Engineer: The target is NapD, a chaperone from Betaproteobacteria. Its site is a face made mostly of beta strands.

Target sequence: MNISGVVVRCRPDQSCHVQTALAAMEGVEVHAASEDGHLVVTIDREGSRDAADTYVALHDIDSVLSVSLVYAYDDAGDDIPGLFNKETQS

Starting minibinder, 90 residues: SPTGYSEEQLNELAKELAKEFREEIKDINTPEQFDEQFGRLLHRMVEEAVEKKFPHLSEENKFIARLKVLKRLFMLVAEPTLALIKKFEQ

Here is the predicted structure of the unmutated complex.
Amino acid sequence: MNISGVVVRCRPDQSCHVQTALAAMEGVEVHAASEDGHLVVTIDREGSRDAADTYVALHDIDSVLSVSLVYAYDDAGDDIPGLFNKETQS
Amino acid sequence: SPTGYSEEQLNELAKELAKEFREEIKDINTPEQFDEQFGRLLHRMVEEAVEKKFPHLSEENKFIARLKVLKRLFMLVAEPTLALIKKFEQ
């Protein structure tokens, strides 16, 4: 079992549409949205592969600008990639 | 079947942790601290709380309880989480 906390940035004028698309995805829930298009999301999937596939699929939603992992929690204790530092490593 | 806790107990525990979390994040003042500390703070708070509140559960059921509490906690602290992320994105 795996749960991930994710921040989705989208075009602010498409926020309701993006939230609807996220809510239709298995194991995905939207918990908050800001006026500037930040969405707080959880991915709750059976295994880490399903969670990773879901995470990747978030990037394909129209009007999504970025998807960033805030935390990941599972039986394996996977490391959390840096939200703010990963851009300096590209 | 019941695993030794109710949904109401999880809701109340998450609310208690959300209050503590709002105080703890005052120590997160840089993007680097966010990347290193935010997820670990969430995990530590939930792990300690479930161990204290439900010490007699099996390890499997403690893990399931931690997942459920973590999801609730992240939802309850979504607004201050967004505030930190927006602050550090400037």

Analyst: Every structure and binding verdict here comes from computation rather than measurement. Each mutant is compared with the baseline, the best design so far.

Engineer: How do the binder edits Leu42 to Glu, Lys71 to His and Ala78 to Tyr together alter recognition?

Analyst: Predicted recognition worsens greatly. In the baseline, Leu42 rests on target Tyr71, Ala78 on target Val40, and Lys71 forms salt bridges with target Glu29 and Asp44. The mutant cannot be placed reliably, so no single edit can be blamed.

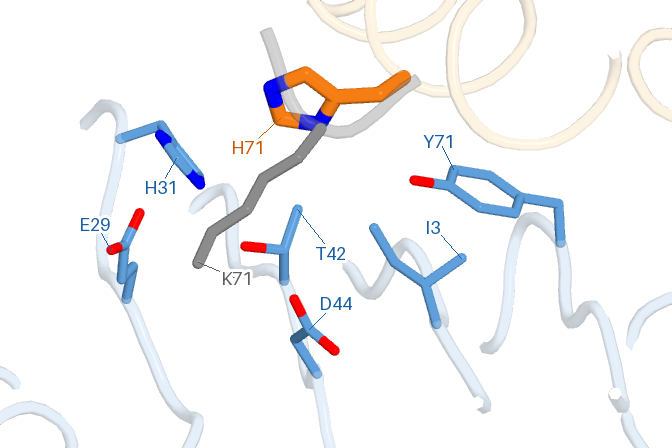
Lys71 to His, with the old side chain gray, the new one orange, and target residues including Ile3, Glu29 and Asp44 blue. Dashes in these pictures mark polar contacts in a single prediction; the discussion ignores those that don't recur across predictions.

Engineer: Is Phe74 to Leu predicted to be an improvement?

Analyst: No, a step backward. From helix 3, the ring covers target Gly5, Val40, Thr42 and Tyr71, whereas leucine only grazes that threonine. Glycine has no side chain, which probably leaves a hollow that leucine cannot fill.

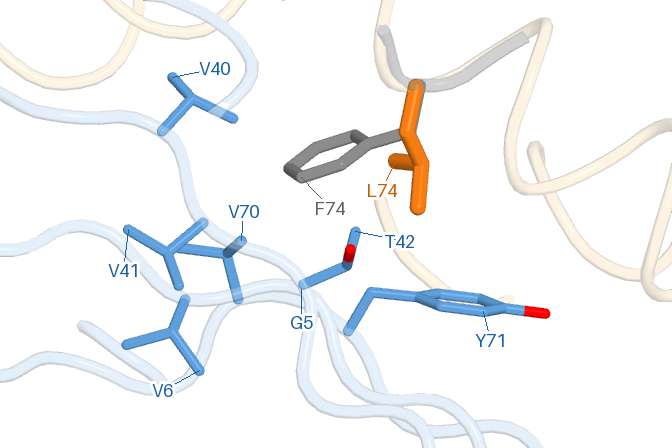
Phe74 to Leu, with target Gly5, Val40, Thr42 and Tyr71.

Engineer: Would Phe63 to Val, Arg66 to Asn and Ile85 to His be a gain or a loss?

Analyst: A predicted loss. Positions 63 and 66 on helix 3 give up nearly all contact with target Tyr73, including a hydrogen bond. Position 85 keeps target Val7 but trades target Leu83 and Phe84 for a hydrogen bond to target Ser68. Lost nonpolar packing may matter at either spot.

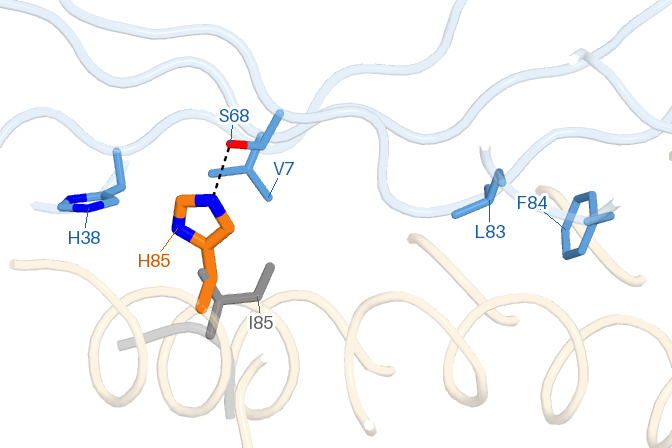
Ile85 to His, with target Val7, Ser68, Leu83 and Phe84.

Engineer: What does Asp35 to His do to recognition?

Analyst: It worsens in the model. This helix 2 aspartate hydrogen-bonds to the backbone of Leu83, Phe84 and Asn85 in the target's tail. Histidine merely touches the phenylalanine, and is probably a poorer partner for backbone NH groups than a carboxylate.

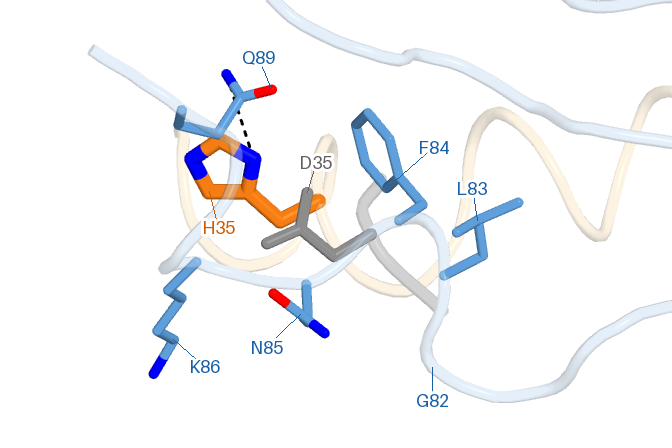
Asp35 to His, with target Leu83, Phe84 and Asn85.

Engineer: Is Glu47 to Phe expected to improve on the baseline?

Analyst: No, it falls behind. The helix 2 glutamate lies against target Tyr73 and hydrogen-bonds to it. Phenylalanine cannot make that bond and finds no lasting contact.

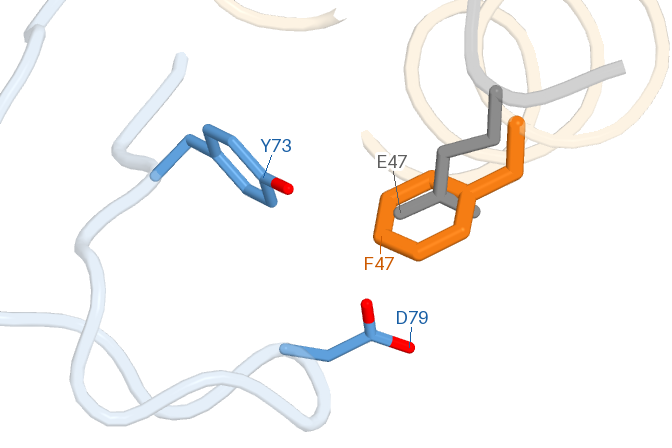
Glu47 to Phe, with target Tyr73 and Asp79.

Engineer: Would Glu89 to Tyr be a gain or a loss for binding?

Analyst: A large predicted loss. Near the end of helix 3, a hydrogen bond to target His38 gives way to contact with target Phe84, apparently a poor exchange.

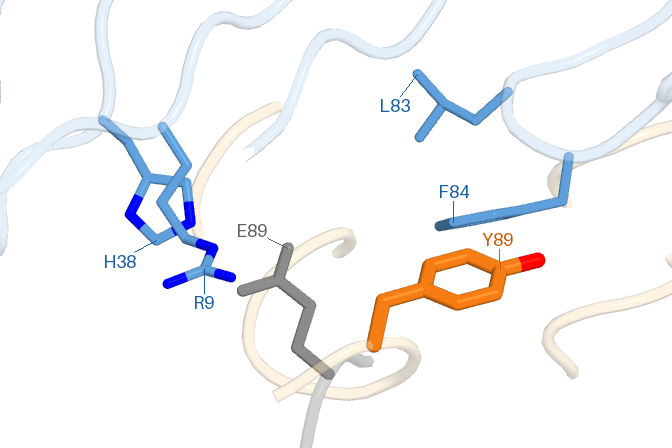
Glu89 to Tyr, with target His38 and Phe84.

Engineer: How does Arg22 to Lys alter recognition?

Analyst: Predicted recognition is essentially unchanged. Neither side chain at this helix 1 position engages the target steadily. The starting design remains the baseline.

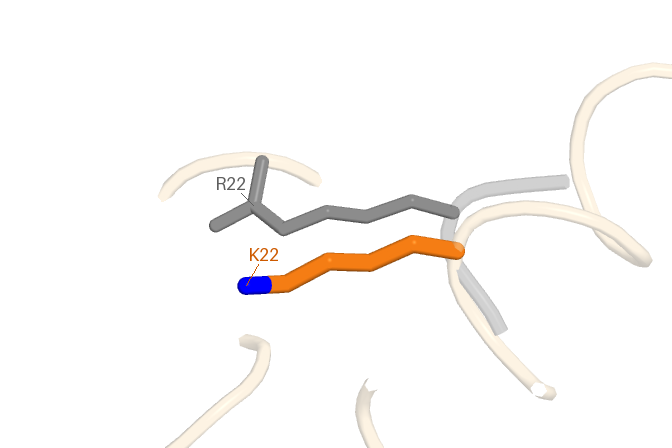
Arg22 to Lys, with no target residue near enough to draw.

Engineer: Is Phe88 to Leu predicted to be an improvement?

Analyst: Yes, and it joins the baseline. Both side chains meet target Phe84 from late in helix 3. Binder Glu89 now touches that ring too, but also nears the like-charged target Asp36, against which binder Lys86 stops packing. These mixed shifts do not clearly explain the gain.

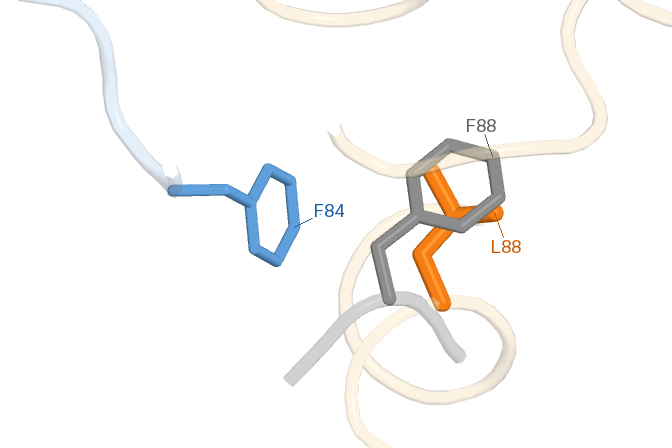
Phe88 to Leu, with target Phe84.

Engineer: Asp35 to Arg: a gain or a loss?

Analyst: A computed loss. Like histidine, arginine retains contact with target Phe84 but loses the backbone hydrogen bonds. Its side chain is a donor, where the tail seems to favor an acceptor.

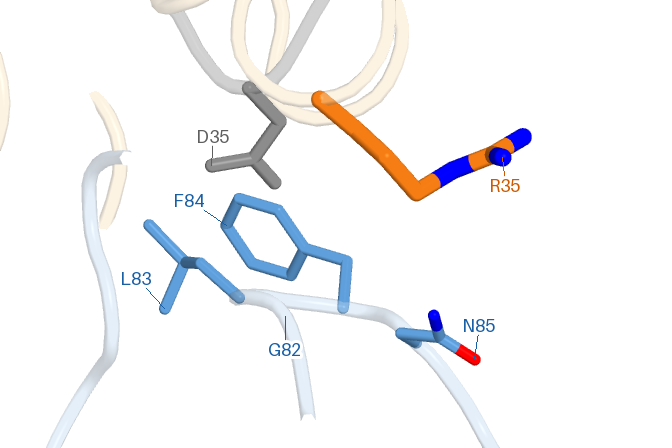
Asp35 to Arg, with target Leu83, Phe84 and Asn85.

Engineer: How does recognition respond to Ala78 to Val?

Analyst: It is predicted to worsen sharply. This helix 3 alanine sits against target His31 and Val40, and valine keeps only the latter. Binder Leu82 also loses target Ala32. A branched side chain may prevent the helix from seating closely.

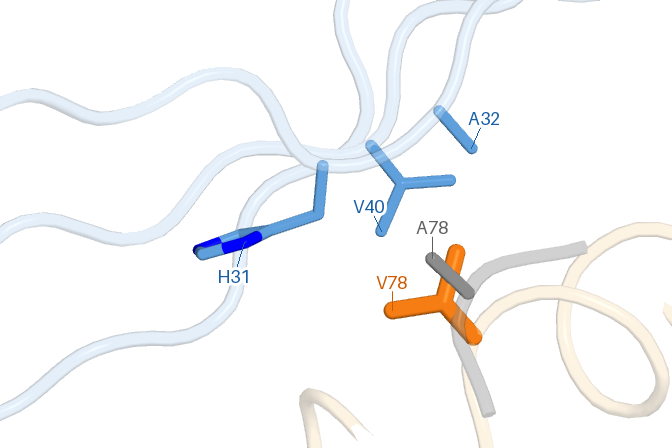
Ala78 to Val, with target His31, Ala32 and Val40.

Engineer: Is Leu42 to Glu, on its own, a predicted improvement?

Analyst: No, a long step backward. Glutamate still reaches target Tyr71 from helix 2, but burying a charge where leucine met the ring is probably costly. Binder Glu47 also loses its hold on target Tyr73.

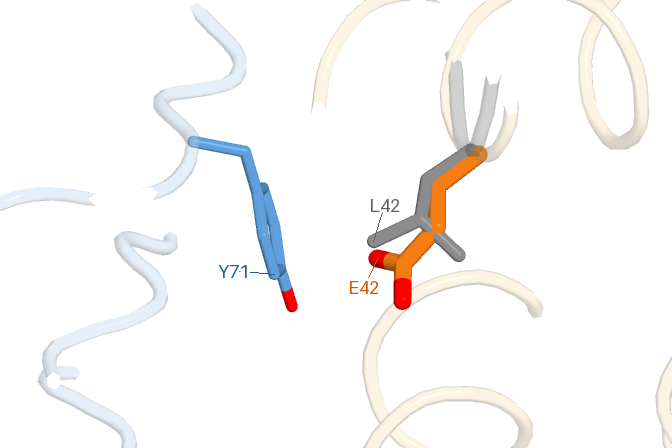
Leu42 to Glu, with target Tyr71.

Engineer: Would His43 to Ile be a gain or a loss?

Analyst: A large predicted gain, so the baseline now carries Ile43 alongside Leu88. The helix 2 histidine touches target Tyr71 and Tyr73; isoleucine keeps only the latter, while binder Glu79 picks up target Ala32. A nonpolar side chain may suit this aromatic patch better, though the contacts alone do not explain so large an effect.

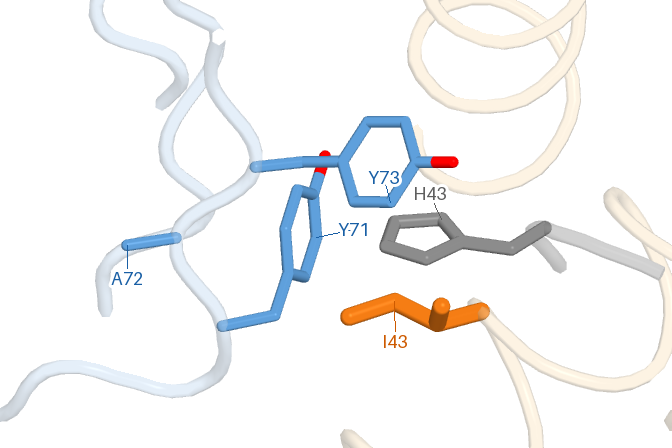
His43 to Ile, with target Tyr71, Ala72 and Tyr73.

Engineer: What does Lys15 to Glu do to recognition?

Analyst: It stays about the same in the model, and the edit is not kept. Binder Ile43 gains contact with target Tyr71, but position 15, on helix 1, has no stable target partner with either charge.

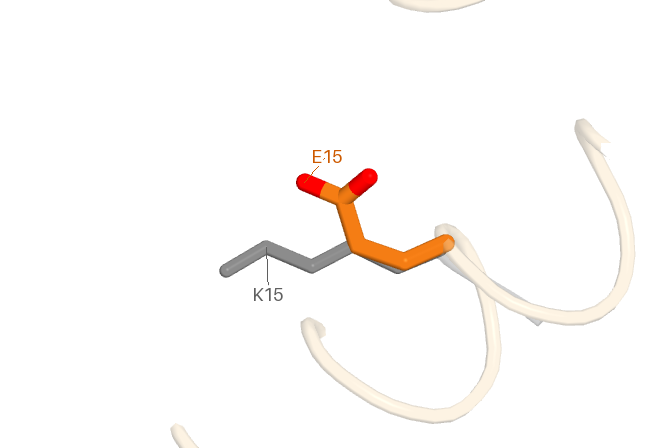
Lys15 to Glu, with no target residue near enough to draw.

Engineer: Is Ala78 to Gln expected to improve on the baseline?

Analyst: No, a step backward. Glutamine keeps target Val40 and swaps target His31 for Ala32, while binder Glu79 and Leu82 both lose that alanine. Binder Lys86 gains a salt bridge to target Asp36, apparently too little to compensate. As with valine, extra bulk seems to disturb neighboring packing.

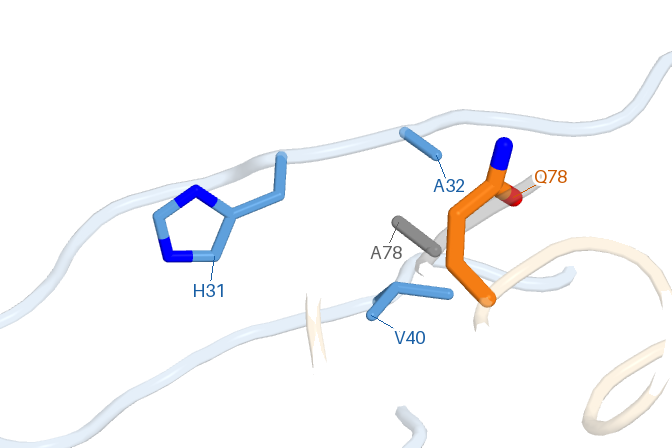
Ala78 to Gln, with target His31, Ala32 and Val40.

Engineer: Would Thr3 to Pro, Leu67 to Ala and Phe74 to Trp together be a gain or a loss?

Analyst: A predicted gain, and all three enter the baseline. Tryptophan still covers target Gly5 and gives up target Thr42, but reaches target Val6 and Val7. It also hydrogen-bonds to the backbone of target Val41, which phenylalanine, lacking a ring NH, cannot do. Position 67 loses target Ile3, and position 3, in a loop, has no steady contact either way. Binder Lys71 adds packing against target Thr42 and Asp44, while binder Glu47 releases target Tyr73. Tryptophan's fit is a plausible contributor, but no mutant isolates it.

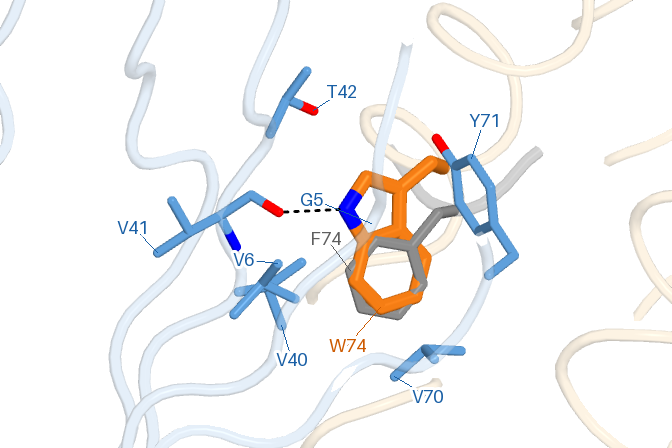
Phe74 to Trp, with target Gly5, Val6, Val40, Val41 and Tyr71.

Engineer: How does Leu82 to Glu alter recognition?

Analyst: Predicted recognition worsens greatly. This helix 3 leucine spans target Ala32, Ala33, Ser34, His38 and Val40. Glutamate hydrogen-bonds to the serine and keeps the histidine, but loses the nonpolar partners. That probably outweighs new salt bridges from binder Lys86 to target Asp36 and binder Glu89 to target Arg9.

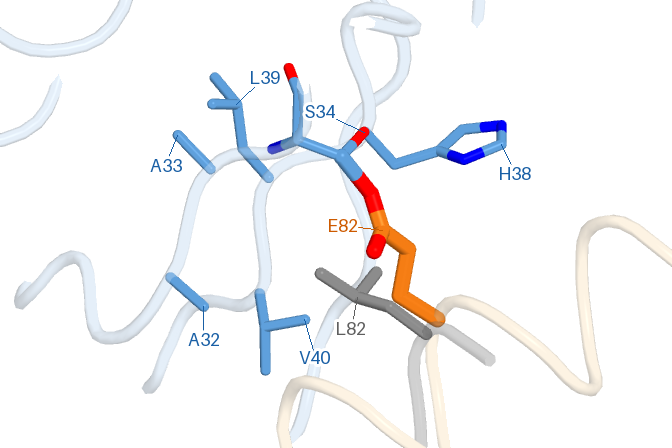
Leu82 to Glu, with target Ala32, Ala33, Ser34, His38 and Val40.

Engineer: Which design is best overall?

Analyst: The one carrying Pro3, Ile43, Ala67, Trp74 and Leu88, which is predicted to bind far better than the start, with a confidently modelled interface.

Its sequence: SPPGYSEEQLNELAKELAKEFREEIKDINTPEQFDEQFGRLLIRMVEEAVEKKFPHLSEENKFIARAKVLKRLWMLVAEPTLALIKKLEQ

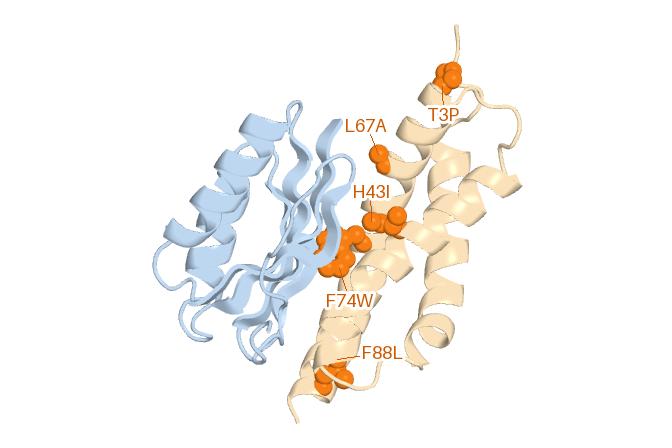
The final complex, with the target pale blue, the binder pale orange, and side chains that differ from the start as orange spheres.

Engineer: What does this target want from a binder?

Analyst: The predictions favor a closely fitted nonpolar center. On the binder, that means a large aromatic at 74 over target Gly5, a small alanine at 78 against target Val40, and leucine at 82. Binder Leu42 and Ile43 suit the target's Tyr71 and Tyr73. Binder Phe63 and Arg66 also meet target Tyr73, though their support comes only from a combined mutant.

Around that center, the models favor binder Glu89 hydrogen-bonded to target His38, and retain binder Lys71 paired with target Glu29 and Asp44. Aspartate at binder position 35 and leucine at 88 are also preferred, although their contacts with the target's tail are absent from the final interface.

Edits at binder positions 15 and 22 make little predicted difference. The changes to avoid are a negative charge at 42 or 82, extra bulk at 78, a smaller side chain at 74, and replacing the hydrogen-bonding acids at 35, 47 or 89 with side chains that lose those bonds.